Q: What is the target?

A: An ABC transporter ATPase from Calditrichota, or possibly one domain of it.

Q: Here are the sequences.

Target: MLDAFSDNARMWAYGFDVRLNPNQFQIVKEHLDAFCQNWQVHGKPVRGAWEMIENQIVMLVTDDDVSGCSIDSSVAVFKELKMTYGLNALDPNLVFFRSKRGIEAVSRPEFQVLVAAGEIDDDTIVFDMTCIRLGDARQGKFERPFKESWHANAFSMKTV

Starting minibinder: MLTKEEAADMNMNEVFDRLMAEYKELGKELGLGPEYDDIFFARADDTFAEFVRYSEEVKEARQ

Co-folded model of the target and the binder:
Amino acid sequence: MLDAFSDNARMWAYGFDVRLNPNQFQIVKEHLDAFCQNWQVHGKPVRGAWEMIENQIVMLVTDDDVSGCSIDSSVAVFKELKMTYGLNALDPNLVFFRSKRGIEAVSRPEFQVLVAAGEIDDDTIVFDMTCIRLGDARQGKFERPFKESWHANAFSMKTV
Amino acid sequence: MLTKEEAADMNMNEVFDRLMAEYKELGKELGLGPEYDDIFFARADDTFAEFVRYSEEVKEARQ
Repeated sequence: MLDAFSDNARMWAYGFDVRLNPNQFQIVKEHLDAFCQNWQVHGKPVRGAWEMIENQIVMLVTDDDVSGCSIDSSVAVFKELKMTYGLNALDPNLVFFRSKRGIEAVSRPEFQVLVAAGEIDDDTIVFDMTCIRLGDARQGKFERPFKESWHANAFSMKTV
Repeated sequence: MLTKEEAADMNMNEVFDRLMAEYKELGKELGLGPEYDDIFFARADDTFAEFVRYSEEVKEARQ
């Protein structure tokens, strides 16, 4: 998992609303490679890299001390992918979790329905898209059980 | 603007919704059109991540 970067590396997760086919993956790869090669925050170069999980979730990392507007620069590449190619990794309402079919992406209301129906249980692996440190992701705090994640605070297993 | 201390024991969907609304209103107050929505949503997400991390830290300290 991004072996060249320390546990203290700042991390962002971006999830596409669909699993990418090979051609779509290549488009994303070309844009992310170019972005990392030319990444700057406030006009200063940033050392960064990316990795993709199952052609759907991007982890973007940097070990430079970036603050302030660093999110703005990385959003620009994903906005280009969305606007030009229809490849959307900028939907804040999506929840990502693992099922027998692989990674699933559903809206927060849809996820609540699944939780209430018992299709999501305490042991279901969810993606904690709020993970900000690569070291935490390496220690099982990115892909983690529902019961250990903020989702357990946010979604009710009771039907109303 | 909601603070991380205020949010620490709230329902995290409610926290998310409030942050999204606050950042959208900020864009409107600055006169920015819908082409800036992705930026403001990303900033709200980043703040949400901070609030989630703080909430977990606080709850662990109580255990």

What is the site like?

A: It spans target helices, strands and loops, mixing nonpolar residues such as Pro92 and Trp150 with charged ones such as Asp72 and Arg108. The binder meets it mainly with its second and third helices. All structures and binding changes here are computed predictions, not observations.

Q: Could Phe41→Asp cost the binder some of its grip?

A: Yes, the predicted grip loosens. Both side chains rest against the target's Pro92, but a carboxylate probably suits that nonpolar ring poorly. The pose shifts, and the binder's Asn13 loses its hydrogen bonds to the target's Arg108 and Ala154.

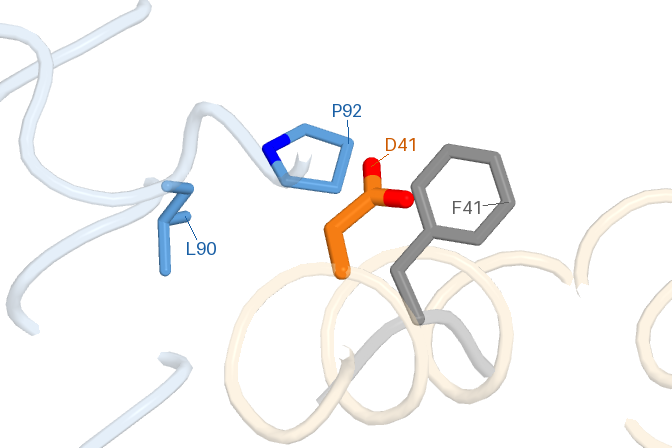
Phe41→Asp near Leu90 and Pro92, with the old side chain gray, the new one orange and target residues blue. These views use one predicted model apiece and draw its polar contacts as dashes; the text follows the consensus of the predictions, so the two can differ.

Q: Are Met12→Lys, Asn13→Thr, Asp17→Met and Lys59→Gln together likely to make the binder stickier?

A: No, likely far less sticky, and the mutant has no reliable pose. Met12 originally lies against the target's Trp150, Asn13 hydrogen-bonds to Arg108 and Ala154, Asp17 pairs with Arg108, and Lys59 grazes Asn153. Disturbing both of Arg108's polar partners may be costly, but no substitution is isolated.

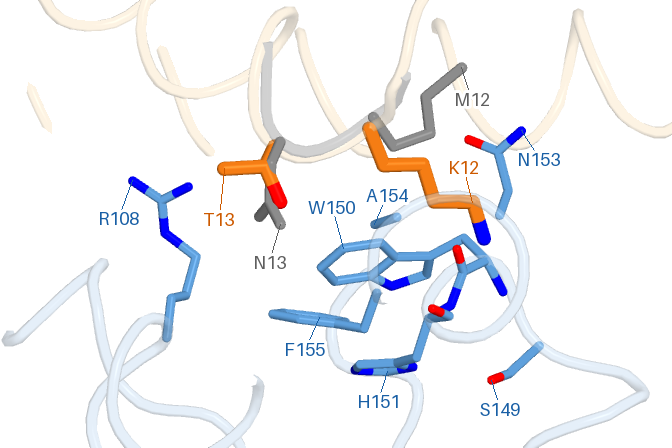
Asn13→Thr and Met12→Lys, overlaid on the earlier pose, near the target's Arg108, Trp150 and Ala154.

Q: Tell me plainly whether Tyr36→Gln helps or harms binding.

A: It harms predicted binding. Either residue, on the third helix, only brushes the target's Lys79. Elsewhere, the binder's Val52 leaves the target's Thr130 and its Asp46 meets Ile71, but these changes offer no clear explanation.

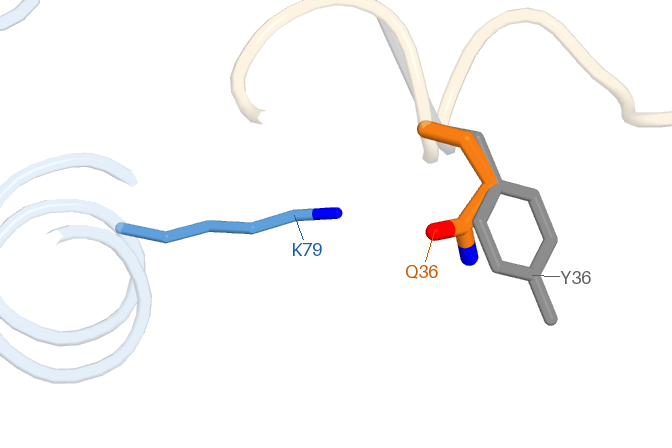
Tyr36→Gln beside the target's Lys79.

Q: Could Asp45→Phe loosen the binder's hold?

A: No, the predicted hold tightens, and this mutant becomes the running best. The aspartate, on the third helix, hardly reaches the target's Pro92, whereas phenylalanine settles against Met129 and Thr130 in a target loop. The ring probably buries nonpolar surface that the short, charged side chain leaves unused.

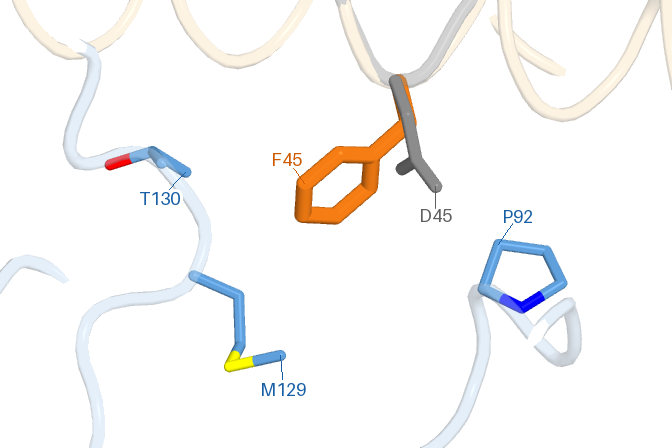
Asp45→Phe with the target's Pro92, Met129 and Thr130.

Q: Is Phe16→Trp likely to make it stickier?

A: No, likely unchanged, so Phe16 stays. On the second helix, it lies against the target's Pro92, Asn93 and Arg108. Tryptophan gives up Asn93 but hydrogen-bonds to the backbone of Pro92, apparently an even trade.

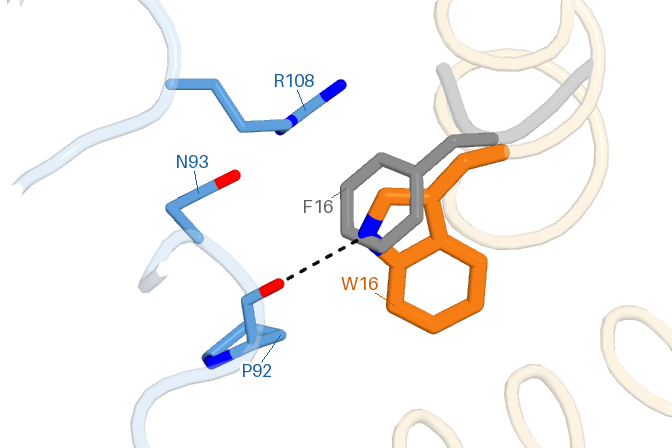
Phe16→Trp among the target's Pro92, Asn93 and Arg108.

Q: Does Arg18→Glu help or harm?

A: Neither, really, in the prediction, and Arg18 is retained. Neither side chain at this second-helix position makes lasting contact with the target, which probably explains why reversing the charge matters so little.

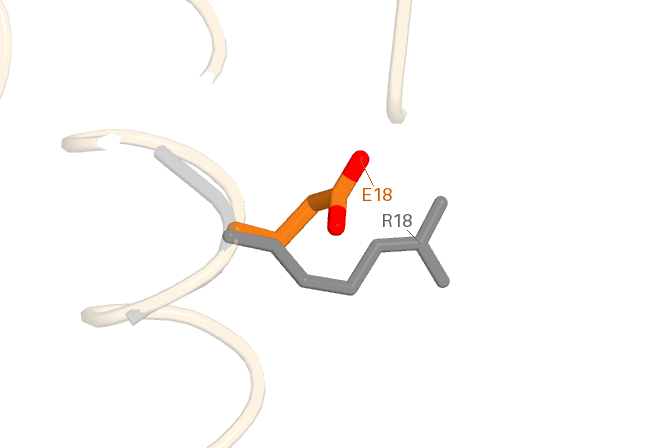
Arg18→Glu, with no target residue near enough to draw.

Q: Could Met12→Pro, Leu32→Ala, Phe41→Ile and Phe51→Tyr cost it some grip?

A: No, the predicted grip tightens, making this the running best. Met12 packs only against the target's Trp150, while Pro12 also fits against Asn153 and Ala154. It begins the second helix, where proline's rigid ring is generally well tolerated. Ile41 preserves the nonpolar contact with the target's Pro92, and binder positions 32 and 51 have no steady target contact before or after. Proline is a plausible contributor, but the credit belongs to the group.

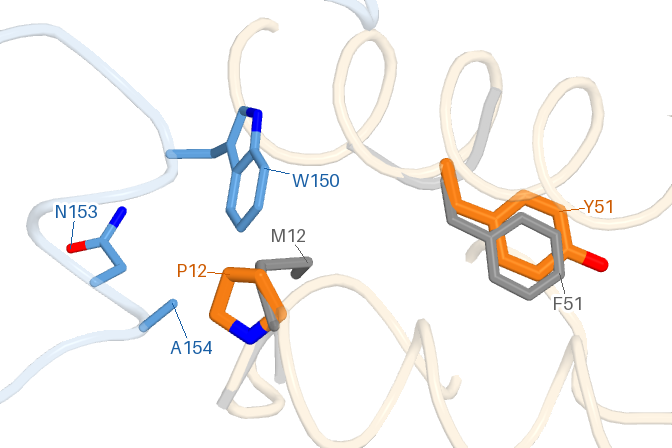
Met12→Pro and Phe51→Tyr, with the target's Trp150, Asn153 and Ala154.

Q: Is Arg43→Lys likely to increase stickiness?

A: No, it is likely unchanged, and Arg43 stays. Both positively charged side chains form a salt bridge from the third helix to the target's Asp72, so the chemistry is conserved.

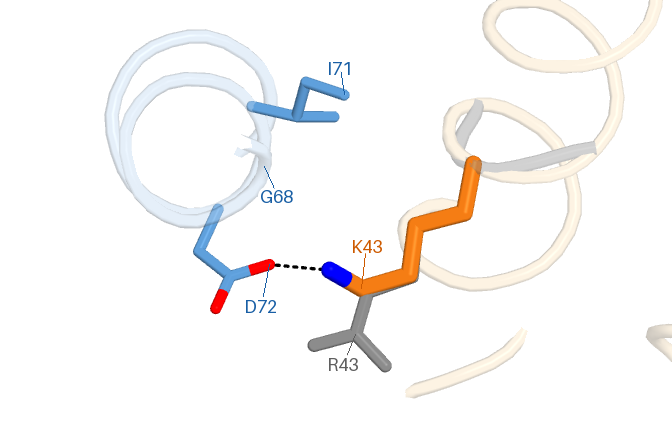
Arg43→Lys near the target's Gly68, Ile71 and Asp72.

Q: Tell me whether Pro12→Val, Phe16→Leu, Asp46→Glu and Ala49→Leu help or harm.

A: Together they greatly harm predicted binding. Val12 keeps the target's Trp150 but loses Asn153 and Ala154, and Leu16 keeps Arg108 but loses Pro92 and Asn93. Glu46 preserves the salt bridge to the target's Arg10, adding contacts with its Trp12 and Ile71. Leu49, like alanine, touches the target's Thr130, but the binder's Arg53 loses its bridge to Asp128. Thinner packing along the second helix may contribute.

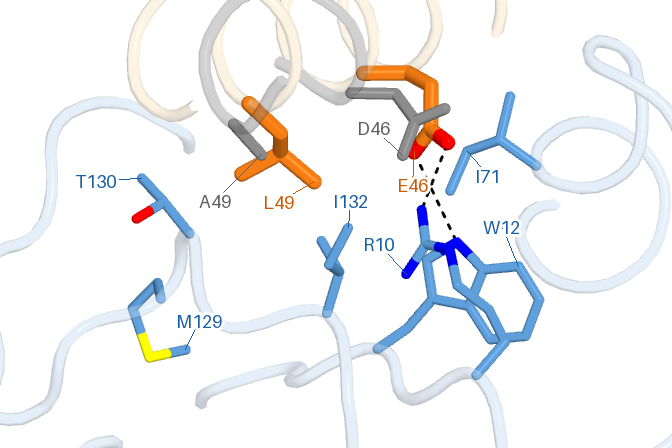
Asp46→Glu and Ala49→Leu near the target's Arg10, Trp12, Ile71 and Thr130.

Q: Could Phe16→Tyr, Ile39→Phe, Phe48→Ala and Arg53→Ile weaken the grip?

A: Yes, the predicted grip loosens sharply, with no trustworthy pose. In the running best, Phe16 covers the target's Pro92, Ile39 skims Asp72 and Val75, Phe48 rests on Thr130 and Trp150, and Arg53 bonds to Asp128 and Thr130. Alanine cannot fill a ring's space, and isoleucine cannot supply those polar bonds, so several losses may combine.

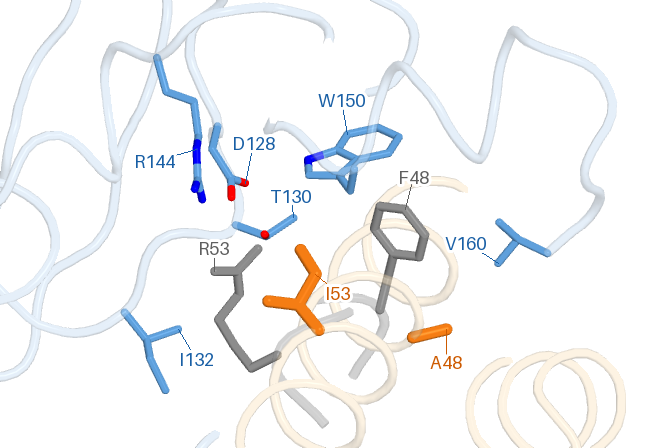
Arg53→Ile and Phe48→Ala with the target's Asp128, Thr130, Ile132 and Trp150.

Q: Is Asn11→Gln likely to make the binder stickier?

A: No, likely much the same, so Asn11 remains. This loop residue touches the target's Ala154. The longer glutamine adds hydrogen bonds to the backbone of Asn153 and Ala154, while the binder's Asn13 slips off the target's Phe155. The new bonds may merely replace bonds to water.

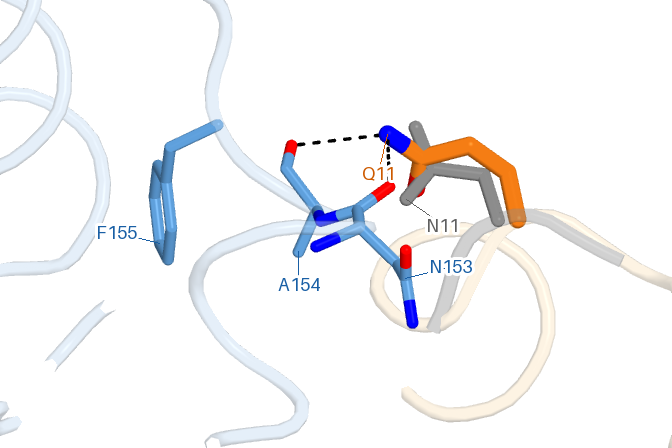
Asn11→Gln beside the target's Asn153, Ala154 and Phe155.

Q: Plainly, does Arg43→His help or harm?

A: Neither, by the prediction, and arginine stays. Histidine exchanges the salt bridge to the target's Asp72 for a hydrogen bond and packs against Gly68 and Ile71, which may compensate.

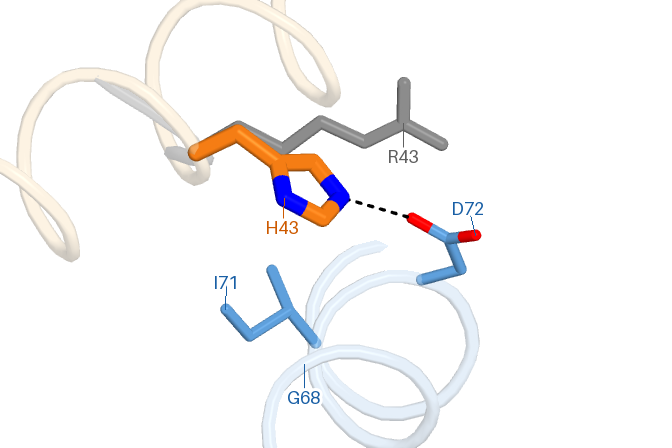
Arg43→His with the target's Gly68, Ile71 and Asp72.

Q: Could Pro12→Trp, Asn13→Leu, Phe16→Tyr and Ala42→Leu cost some grip?

A: Yes, the predicted grip is far looser. Trp12 keeps the target's Trp150 and Asn153 but loses Ala154. Leu13 lies against Arg108, Ala154 and Phe155 without asparagine's hydrogen bonds. Tyr16 bonds to the target's Pro92 backbone but leaves Asn93 and Arg108, while Leu42 extends alanine's Val75 contact to Ile71 and Leu90. Added bulk may be a poor replacement for the bonds of Asn13, though blame cannot be apportioned.

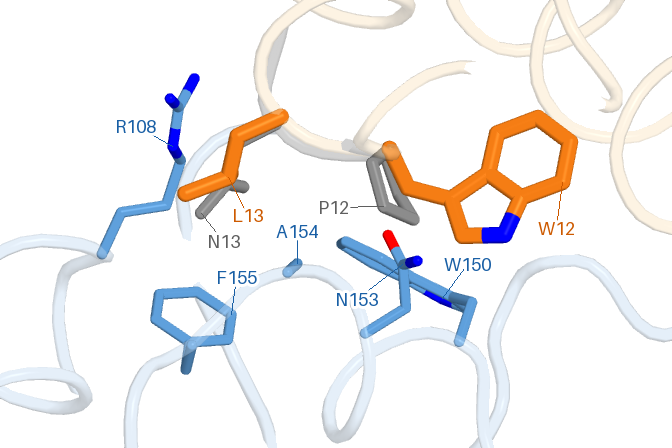
Asn13→Leu and Pro12→Trp near the target's Arg108, Trp150, Ala154 and Phe155.

Q: Is Val52→Ala likely to make it stickier?

A: No, likely unchanged, and Val52 is kept. Valine touches the target's Thr130 and Trp150 from the third helix, while alanine reaches only Thr130. This particular contact with Trp150 seems dispensable.

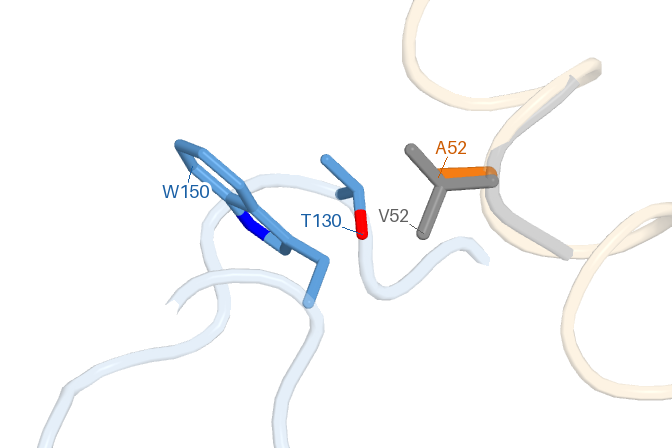
Val52→Ala beside the target's Thr130 and Trp150.

Q: Tell me whether Glu35→His, Ile39→Gln, Ala42→Pro and Glu56→Asp help or harm.

A: They harm predicted binding severely. His35 touches the target's Met83 in place of a backbone hydrogen bond to Lys79, and Gln39, like isoleucine, only grazes Asp72. Pro42 adds the target's Ile71 to its Val75 contact, but proline within a helix tends to distort it. The shorter Asp56 loses the salt bridge to the target's Arg144. Distortion and the lost bridge could both matter.

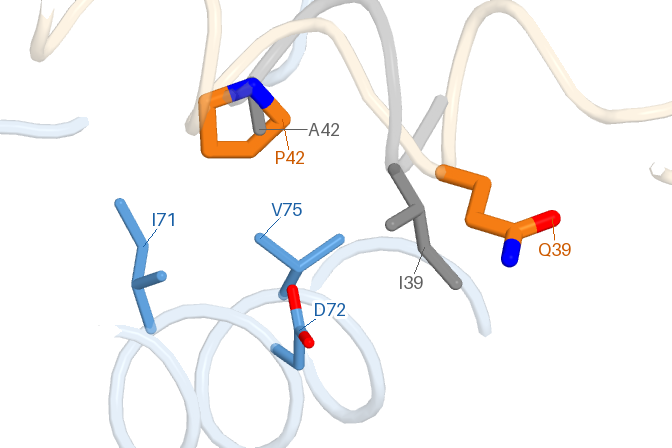
Ala42→Pro and Ile39→Gln near the target's Ile71, Asp72 and Val75.

Q: Could Ala42→Arg, Asp46→Glu, Arg53→Gln and Ser55→Ala loosen the grip?

A: No, the predicted grip stays about as before, and none is carried forward. Arg42 reaches beyond the target's Val75 to Tyr14, Ile71 and the backbone of Ala13. Glu46 keeps the bridge to Arg10, and binder position 55 remains out of steady contact. Gln53 still hydrogen-bonds to the target's Thr130 and touches Ile132, shedding both the attraction to Asp128 and the likely repulsion from Arg144. Those changes may offset each other.

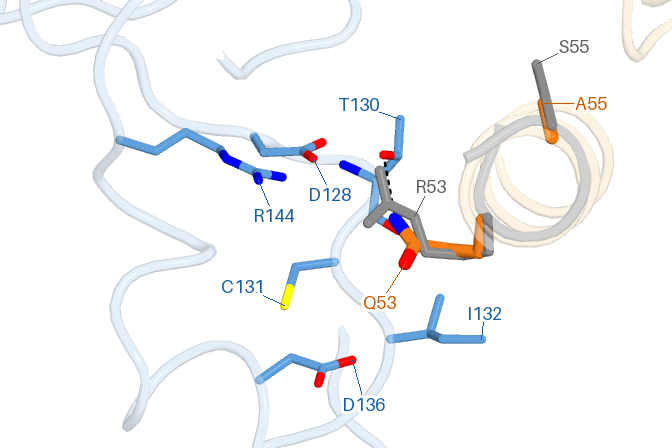
Arg53→Gln and Ser55→Ala with the target's Asp128, Thr130, Ile132 and Arg144.

Q: Are Asp17→Glu, Ile39→Val, Arg43→Gln and Glu56→Lys likely to make it stickier?

A: No, likely much less sticky. Glu17 loses the salt bridge to the target's Arg108, Gln43 keeps only a hydrogen bond to Asp72, and Val39 stays peripheral. Lys56 puts positive charge beside the target's Arg144, where glutamate forms a bridge. Disrupted charge pairing is a plausible shared cause.

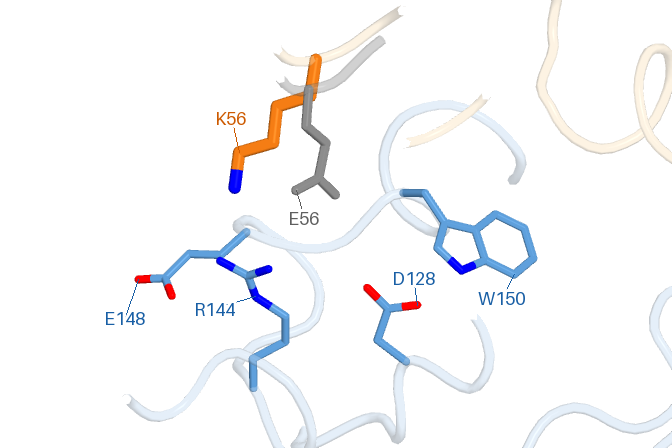
Glu56→Lys among the target's Asp128, Arg144, Glu148 and Trp150.

Q: Does Phe48→Ile help or harm?

A: It does great harm to predicted binding. Phenylalanine, on the third helix, lies against the target's Thr130 and Trp150, while isoleucine holds neither. The binder's Phe16 picks up Trp150, apparently without compensating. Being nonpolar seems insufficient here without the ring's reach and flat face.

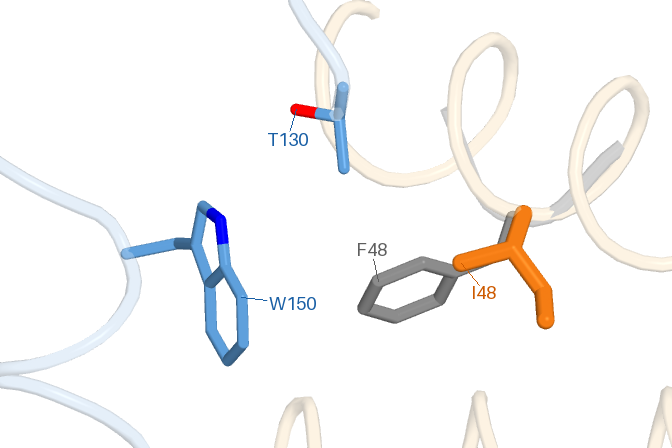
Phe48→Ile beside the target's Thr130 and Trp150.

Q: Which design is best overall?

A: The one carrying Asp45→Phe plus Met12→Pro, Leu32→Ala, Phe41→Ile and Phe51→Tyr. It is predicted to bind far better than the start, with a confidently modelled interface.

Final binder: MLTKEEAADMNPNEVFDRLMAEYKELGKELGAGPEYDDIFIARAFDTFAEYVRYSEEVKEARQ

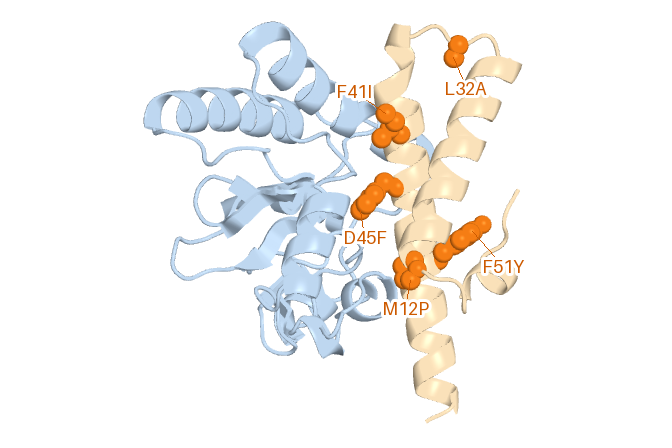
The final complex, with the target pale blue, the binder pale orange and side chains that differ from the start as orange spheres.

Q: What does this target want from a binder?

A: The predictions favor aromatic rings at binder positions 45 and 48, covering the target's Met129, Thr130 and Trp150. They also favor a nonpolar residue at 41 and phenylalanine or tryptophan at 16, both against the target's Pro92.

Evidence from grouped substitutions is less direct, but supports Pro12 beside the target's Trp150, Asn13 and Asp17 bonding to its Arg108, and Glu56 pairing with its Arg144. Binder position 43 accepts arginine, lysine or histidine opposite the target's Asp72, and positions 11, 18 and 52 tolerate the changes tried.

The predictions argue against aspartate at binder position 41, glutamine in place of Tyr36 and, most clearly, losing the ring of Phe48. More tentatively, they disfavor proline within the third helix and lysine facing the target's Arg144.